Researcher: The target is the DUF7673 domain-containing protein from Ralstonia: MEHLSAFHEGDTDAQRAAEIRAQDENDGLDSLKRLFDLANGSSGQCRHVARFLLGLYNGTRFPFDLTDFRCVDASIFEDMMRVLRMDSRPRAEVHTYFPRGGERFEQLAQDWNLYKTEWEPAGSGFTRRRSAYRLDIEAGVRGETLVWKWSVSRWGGDSKKVASGAAWSAESAKYEIDAWFERGGETPYED

The starting minibinder is: MKLSEEEIKPKLAALIRLLQAFRAENERSPDSPEARRLFQEVLAAVEALQNNPDFRRYQQRFLRR

Predicted complex (target, then binder):
């Protein structure tokens, strides 16, 4: 019992790790703020900084190319390293350090046109992310022929479809989805 | 090249069997190299048929519903 209360008599591995994390967070927060301000600029380096921040925010939606580190000034690179060290053992997601951070990071992605737009294989079909939407195409059977069922869903927990259809090929399904967007996009939710 | 309905039906049946083989393999071992190979075979078979106007016309009968 008394030796448990002796933790204040010396450093432990847990105490040292906590101190390192606190120092990394302190060093990283100022760097994060500078990088975010820079990412909202207009130069070529600003794009690389935006890609870096979005990669930390959501690496699946915003893959980051490590060769981008070669494209920034040394001071910017050092700020990136401080942020990486902070985010290696994070207390919070990078966007939560900013007021309305989620909204501001999504705006950053839109401003730089960094949403992934390519179709990718998924199951018996293809999937794609476009802005606030998830797009899906899946091979299926109708009667005695193969069809391609497509759907457009919003981001969110309910996974509610806002549009759907069927096409005779995957390419035709992609065309129909593009046509839906060209008509103004969104249809009302339906039961 | 012209394809009759009687020539299209067996090609579609074979394509559907290939899709079913993919689905079985992907259920057993999701996203395995064999599942990916089978789906590439599905795509290749679809492409071979999709370039034929008779095939596209035949399929359109099922999409109007």
């Amino acid at each position: 019992m008394e030796h448990l209360s002796a933790f204040h008599e010396g450093d432990t591995d847990a105490q040292r790790a906590a101190e390192i994390r606190a120092q990394d967070e302190n060093d990283g927060l100022d760097s994060l703020k500078r990088l975010f301000d820079l990412a909202n600029g207009s130069s070529g380096q600003c794009r690389h900084v935006a890609r870096f921040l979005l990669g930390l925010y959501n690496g699946t939606r915003f893959p980051f190319d490590l060769t981008d580190f070669r494209c920034v000034d040394a001071s910017i690179f050092e700020d990136m390293m401080r942020v990486l060290r902070m985010d290696s053992r994070p207390r919070a997601e990078v966007h939560t350090y900013f007021p309305r951070g989620g909204e501001r990071f999504e705006q950053l992605a839109q401003d730089w046109n960094l949403y992934k737009t390519e179709w990718e294989p998924a199951g018996s079909g293809f999937t794609r992310r476009r802005s606030a939407y998830r797009l899906d195409i899946e091979a299926g059977v109708r009667g005695e022929t193969l069809v391609w069922k497509w759907s457009v869903s919003r981001w969110g927990g309910d996974s509610k479809k806002v549009a759907s259809g069927a096409a005779w090929s995957a390419e035709s399904a992609k065309y129909e989805i593009d046509a839906w967007f060209e008509r103004g996009g969104e249809t009302p939710y339906e039961d | 090249m012209k394809l009759s309905e009687e020539e299209i039906k067996p090609k579609l049946a074979a394509l559907i069997r290939l899709l079913q083989a993919f689905r079985a393999e992907n259920e057993r071992s999701p996203d395995s190299p064999e599942a990916r190979r089978l789906f590439q075979e599905v795509l290749a078979a679809v492409e071979a048929l999709q370039n034929n106007p008779d095939f596209r016309r035949y399929q359109q009968r099922f999409l109007r519903r």

Modeller: All structures and binding outcomes here are computed, not measured.

Researcher: Following F39Y/Q50H, in the binder's second helix, how does binding compare with the starting design?

Modeller: The start has no reliable pose, so its residues have no contacts to name. The variant is predicted to bind worse. Its pose is also uncertain, and the start remains the incumbent, the best design so far.

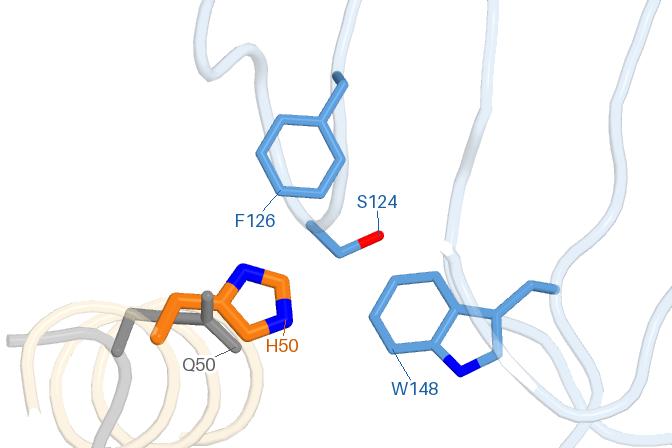
Q50H near target Ser124, Phe126 and Trp148, with the old binder overlaid on the new pose (old side chain gray, new orange, target residues blue). Each close-up shows one of several predicted models, with close polar atoms joined by dashes; a bond that most other predictions lack is treated as absent in the text.

Researcher: How does binding shift, if at all, with L12I/L19V/Q50N?

Modeller: It shifts downward in the prediction. Two first-helix leucines become beta-branched and a second-helix amide shortens, but no trustworthy pose shows which matters.

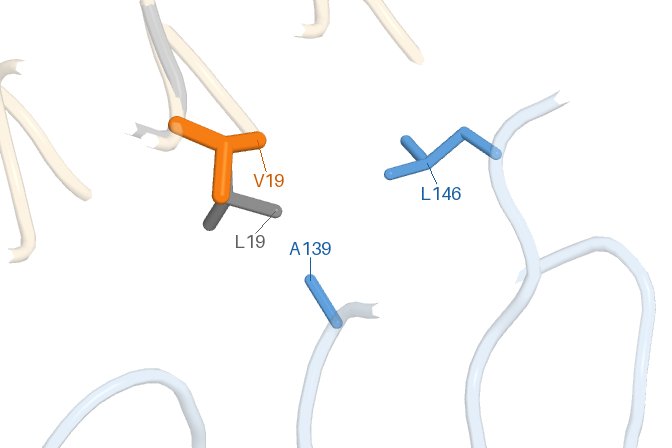
L19V near target Ala139 and Leu146, with the old binder overlaid on the new pose.

Researcher: Does R23I/R56Y/Y58Q/R65N give the target a stronger partner than the incumbent?

Modeller: No, a weaker one is predicted. Arginines go from the first helix, third helix and tail, but with placement unresolved, the lost charge cannot be blamed.

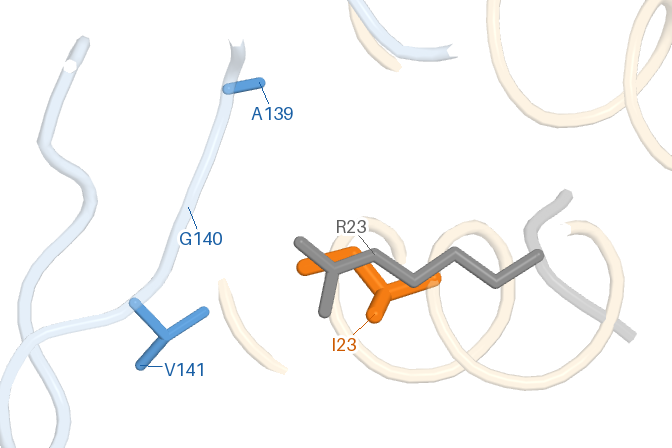
R23I beside target Ala139, Gly140 and Val141.

Researcher: How does L63V alone, in the third helix, compare?

Modeller: It is predicted to bind worse. The smaller side chain leaves the binder without a clear placement.

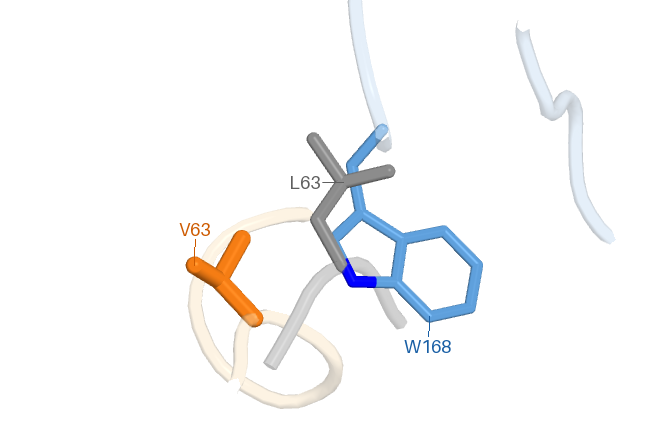
L63V near target Trp168, with the old binder overlaid on the new pose.

Researcher: Does binding shift with R23M/F62A/L63V/R65Q?

Modeller: Computed binding shifts downward. This step removes charge and trims the third helix's side chains, with no dependable contacts to explain the result.

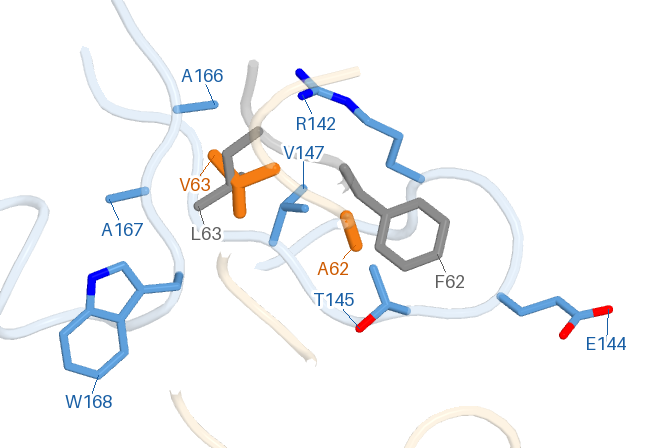
L63V and F62A among target Arg142, Glu144, Thr145 and Trp168.

Researcher: Would R23F/Q50N/L63V, one change in each helix, make a stronger partner?

Modeller: No, it is modelled as a weaker one. Where it would sit remains unclear.

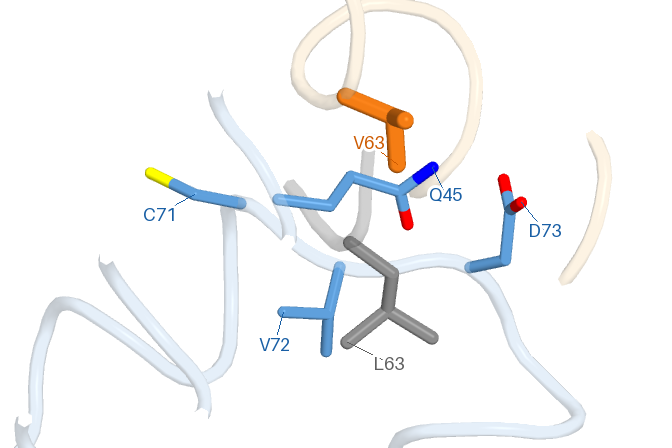
L63V near target Gln45, Cys71, Val72 and Asp73, with the old binder overlaid on the new pose.

Researcher: How does the binder fare after K9Y/L12M/R56K/F62Y, in the first and third helices?

Modeller: It is expected to bind worse. No convincing pose emerges, and the start is still the incumbent.

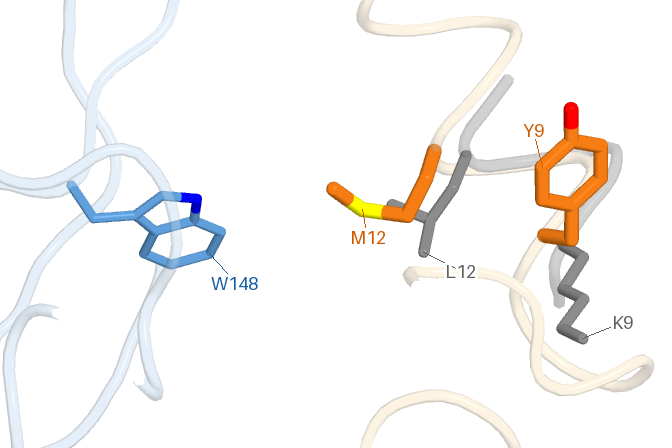
L12M and K9Y with target Trp148, the old binder overlaid on the new pose.

Researcher: How does binding shift with V46Q, in the second helix?

Modeller: Binder Val46 has no assignable contacts. Predicted binding shifts far upward, making this the incumbent. The binder now has a defined pose, with Gln46 hydrogen-bonding to the backbone of target Trp168. Glutamine offers reach and an amide that valine lacks, which probably helps fix the helix against this target loop.

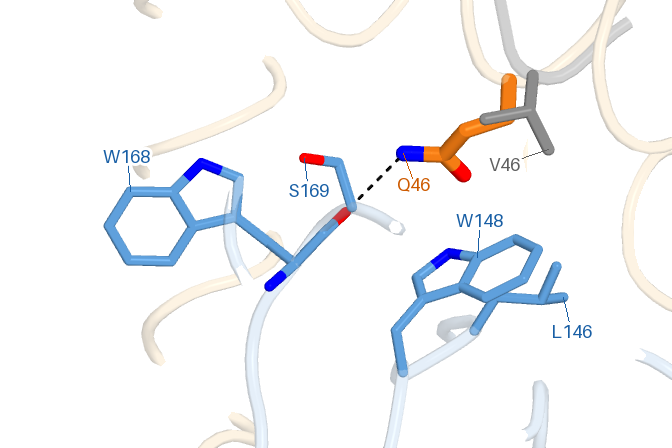
V46Q among target Leu146, Trp148, Trp168 and Ser169.

Researcher: Does adding E27R/V42F give the target a stronger partner?

Modeller: Binder Glu27, in the first helix, has no lasting target contact, and Val42, in the second, only grazes target Leu146. The prediction is an equivalent partner, so neither change is kept.

Binder Arg27 remains unengaged, while Phe42 lies against target Ala139, Leu146 and Trp148. However, binder Leu19, Phe39 and Arg56 lose their packing with target Leu146, Trp148 and Trp168, respectively. The large ring seems to trade existing contacts for its own.

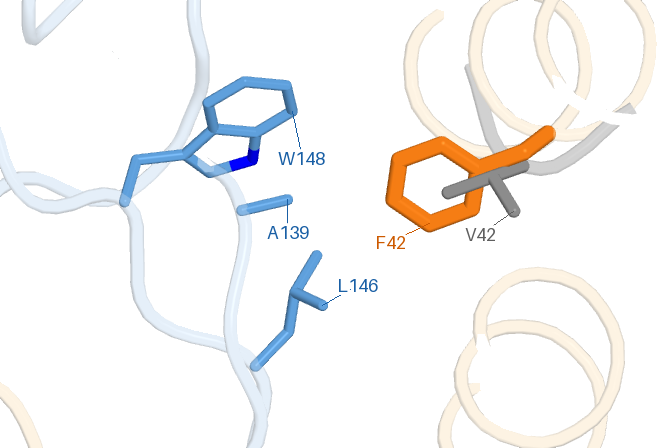
V42F beside target Ala139, Leu146 and Trp148.

Researcher: Following F22Q/Y58E/L63V, how does it compare with the incumbent?

Modeller: In the binder's first helix, Phe22 rests on target Gly123 and Ser124. In its third, Tyr58 hydrogen-bonds to target Glu144, and Leu63 meets target Val147, Ala166, Ala167 and Trp168. The variant is predicted to bind better, and all three changes carry forward.

Binder Gln22 stays against target Ser124 and hydrogen-bonds to it and to the Gly123 backbone. Binder Glu58 has no steady partner, and Val63 touches target Arg142 and Trp168. Binder Asn26 and Asp31 also engage target Gly123, and binder Gln46 adds a bond to target Trp148, although binder Gln59 loses its bonds to target Thr145 and Leu146. A polar side chain plausibly suits the glycine-serine loop, but the credit cannot be divided. L63V alone lowers predicted binding in the starting design, so it may depend on context or simply be carried along.

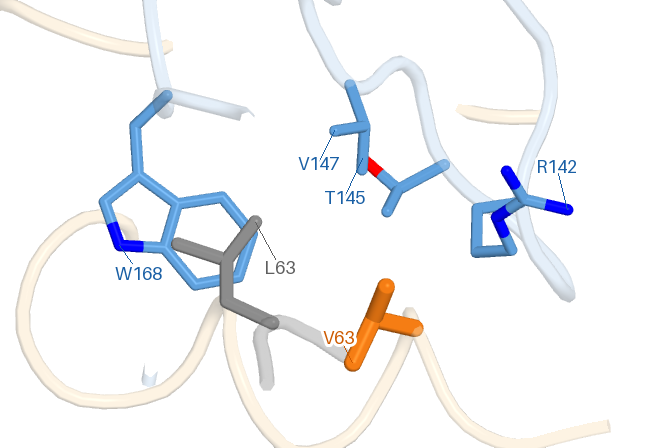
L63V among target Arg142, Thr145, Val147 and Trp168, with the old binder overlaid on the new pose.

Researcher: Which way, if any, does binding shift with K9I/L15I/N26K/Q50L?

Modeller: Binder Lys9 brushes target Glu144, while binder Leu15 and Asn26 sit against target Leu146 and Gly123, respectively. Binder Gln50 hydrogen-bonds to the target's Trp168 backbone. Modelled binding shifts far downward, and the incumbent stays.

The pose is no longer reliable. Leucine cannot make glutamine's side-chain bond, and beta-branching at position 15 may spoil the packing, but neither change is isolated.

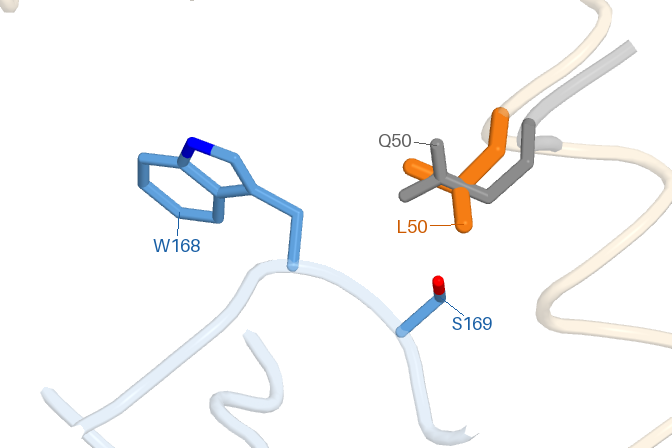
Q50L near target Trp168 and Ser169, with the variant overlaid on the earlier pose.

Researcher: Is K9R/N26F/F39I/F62M a stronger partner?

Modeller: Binder Lys9 and Asn26 sit as just described. Binder Phe39 covers target Ser124, Gly125, Phe126 and Trp148, and binder Phe62 touches target Glu144 and Thr145, bonding backbone to backbone with the former. The variant is predicted to be a far weaker partner and is dropped.

It cannot be placed with confidence. Isoleucine probably cannot span the patch that the ring at 39 covers, though the other changes may contribute.

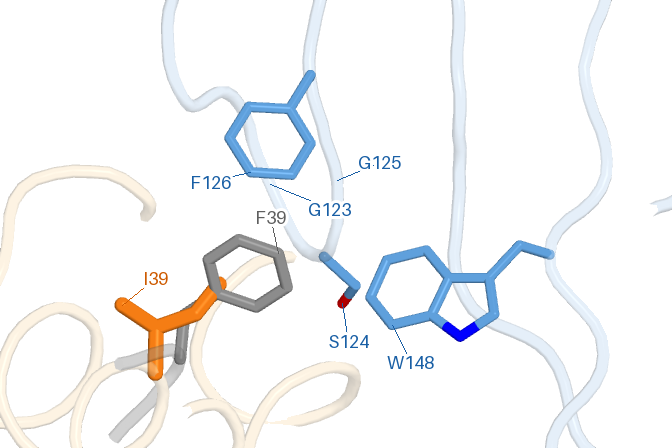
F39I near target Ser124, Gly125, Phe126 and Trp148, with the variant overlaid on the earlier pose.

Researcher: How does L15F/L19I/Q22N/V63T compare?

Modeller: Binder Leu15 and Leu19 share target Leu146, with Leu19 also reaching target Ala139 and Gly140. Binder Gln22 bonds to target Gly123 and Ser124, and binder Val63 meets target Arg142 and Trp168. The variant is expected to bind far worse, so the incumbent holds.

Its placement is uncertain. Reshaped hydrophobic residues, a shorter amide and a new hydroxyl could each disturb a close fit, however conservative they look.

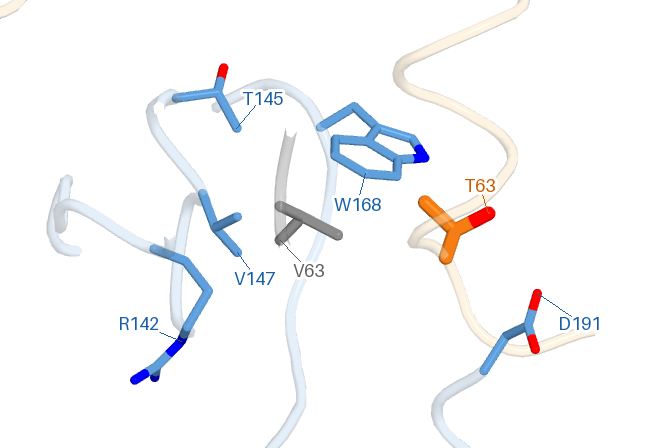
V63T near target Arg142, Thr145, Val147 and Trp168, with the variant overlaid on the earlier pose.

Researcher: Does F62I alone shift binding?

Modeller: Binder Phe62 lies along target Glu144 and Thr145. Predicted binding hardly shifts, and the change is not kept. Binder Ile62 retains only target Thr145, but binder Gln59 gains a bond and packing there, and binder Val63 reaches target Ala167. These gains may compensate, and the ring appears dispensable.

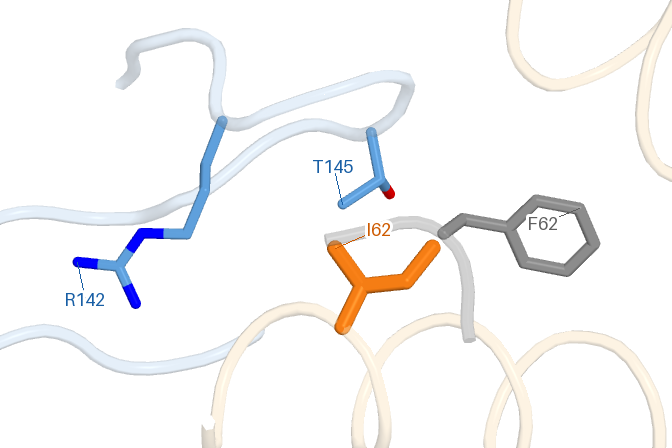
F62I near target Arg142 and Thr145, with the old binder overlaid on the new pose.

Researcher: Does R23K/D54H/Q59S/F62L give the target a stronger partner?

Modeller: Binder Arg23 hydrogen-bonds to the target's Ala139 backbone. In the binder's third helix, Asp54 has no regular contact, Gln59 leans on target Trp168, and Phe62 meets target Glu144 and Thr145. Yes, a stronger partner is predicted, and it becomes the incumbent.

Binder Lys23 keeps the backbone bond, touches and bonds to target Ser124, and forms a salt bridge with target Glu138. Binder His54 stays unengaged, Ser59 bonds to target Thr145, and Leu62 touches that threonine while its backbone bonds to target Arg142. Binder Val63 gains target Ala166 and Ala167, but binder Gln50 loses its bond to target Trp168. Lysine's compact charged tip may fit between the target's loop and strand better than arginine's, though it arrives with three other changes.

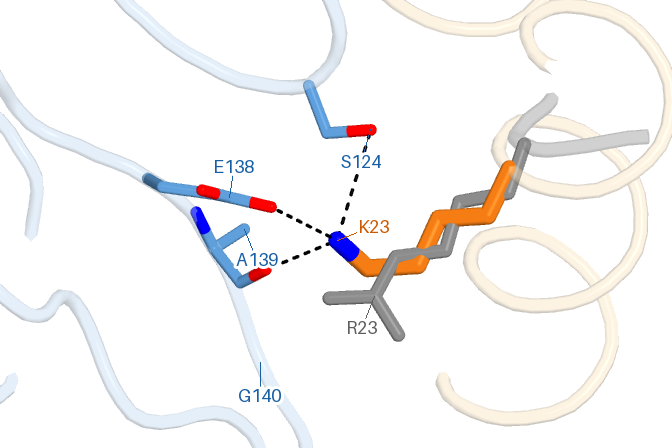
R23K among target Ser124, Glu138, Ala139 and Gly140.

Researcher: Following L15V/I16V/F55M/L62F, how does binding compare?

Modeller: Binder Leu15 contacts target Leu146, and binder Ile16 spans target Val141, Glu144 and Thr145. Binder Phe55 skims that threonine, and Leu62 sits as just described. The variant is predicted to bind far worse and is set aside.

The pose moves. Binder Val15 scarcely reaches target Leu146, Val16 keeps only target Val141, and Met55 has no stable contact. Binder Phe62 now lies against target Arg142 and Ala166. Since earlier incumbents carry Phe62, the shortened first-helix side chains are likelier culprits.

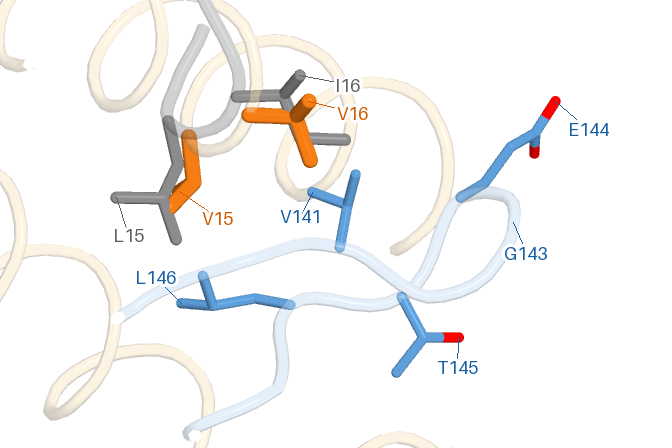
I16V and L15V beside target Val141, Glu144, Thr145 and Leu146.

Researcher: How does binding shift with L18K/Q22H?

Modeller: In the binder's first helix, Leu18 has no consistent target contact, while Gln22 bonds to target Gly123 and Ser124. Computed binding shifts upward, and both changes are kept.

Binder Lys18 is likewise unengaged, and His22 keeps the bond and packing with target Ser124 only. Binder Leu12, Ile16 and Ser59 gain packing on target Thr145, Leu146 and Trp168, respectively, while other contacts go, including binder Gln46's bond to target Trp148. The contacts at the changed positions do not explain the gain.

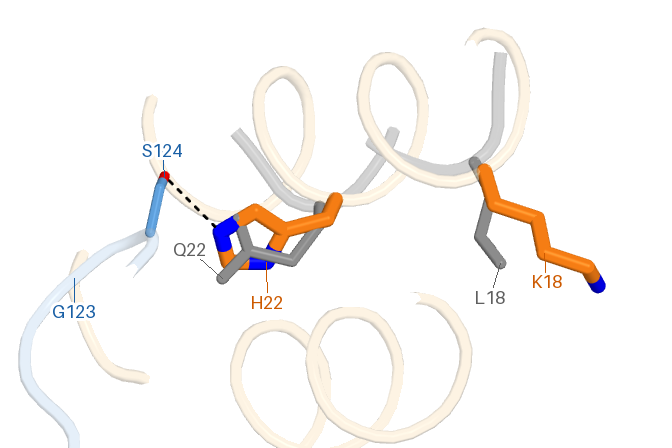
Q22H and L18K with target Gly123 and Ser124.

Researcher: Which design is best overall?

Modeller: This incumbent, which carries L18K/F22H/R23K/V46Q/D54H/Y58E/Q59S/F62L/L63V. It has a confidently modelled interface and is predicted to bind far better than the start: MKLSEEEIKPKLAALIRKLQAHKAENERSPDSPEARRLFQEVLAAQEALQNNPHFRRESQRLVRR

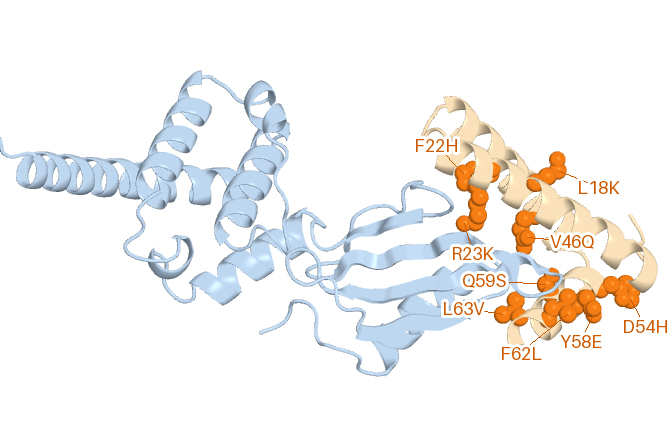
The final complex, with the target pale blue, the binder pale orange and side chains that differ from the start as orange spheres.

Researcher: What does this target want from a binder?

Modeller: The predictions favor glutamine at binder position 46, bonding to the target's Trp168 backbone, the only gain traced to a single change. They favor hydrophobic Leu12, Leu15, Ile16 and Leu19 on the binder against the target stretch from Ala139 to Leu146, and binder Phe39 and Leu43 over target Phe126 and Trp148.

Around target Gly123, Ser124 and Glu138, they favor polar binder residues: histidine or glutamine at 22, lysine at 23 and aspartate at 31. Binder Gln50, Arg56, Ser59, Gln60 and Val63 gather around target Trp168, while binder position 62 accepts leucine, isoleucine or phenylalanine against target Thr145.

Extra bulk at binder position 42 brings no predicted gain in the one pairing tried. The predictions discourage reshaping 15, 16 and 19, removing the ring at 39, or putting leucine at 50 or threonine at 63, though each warning comes from several changes made together.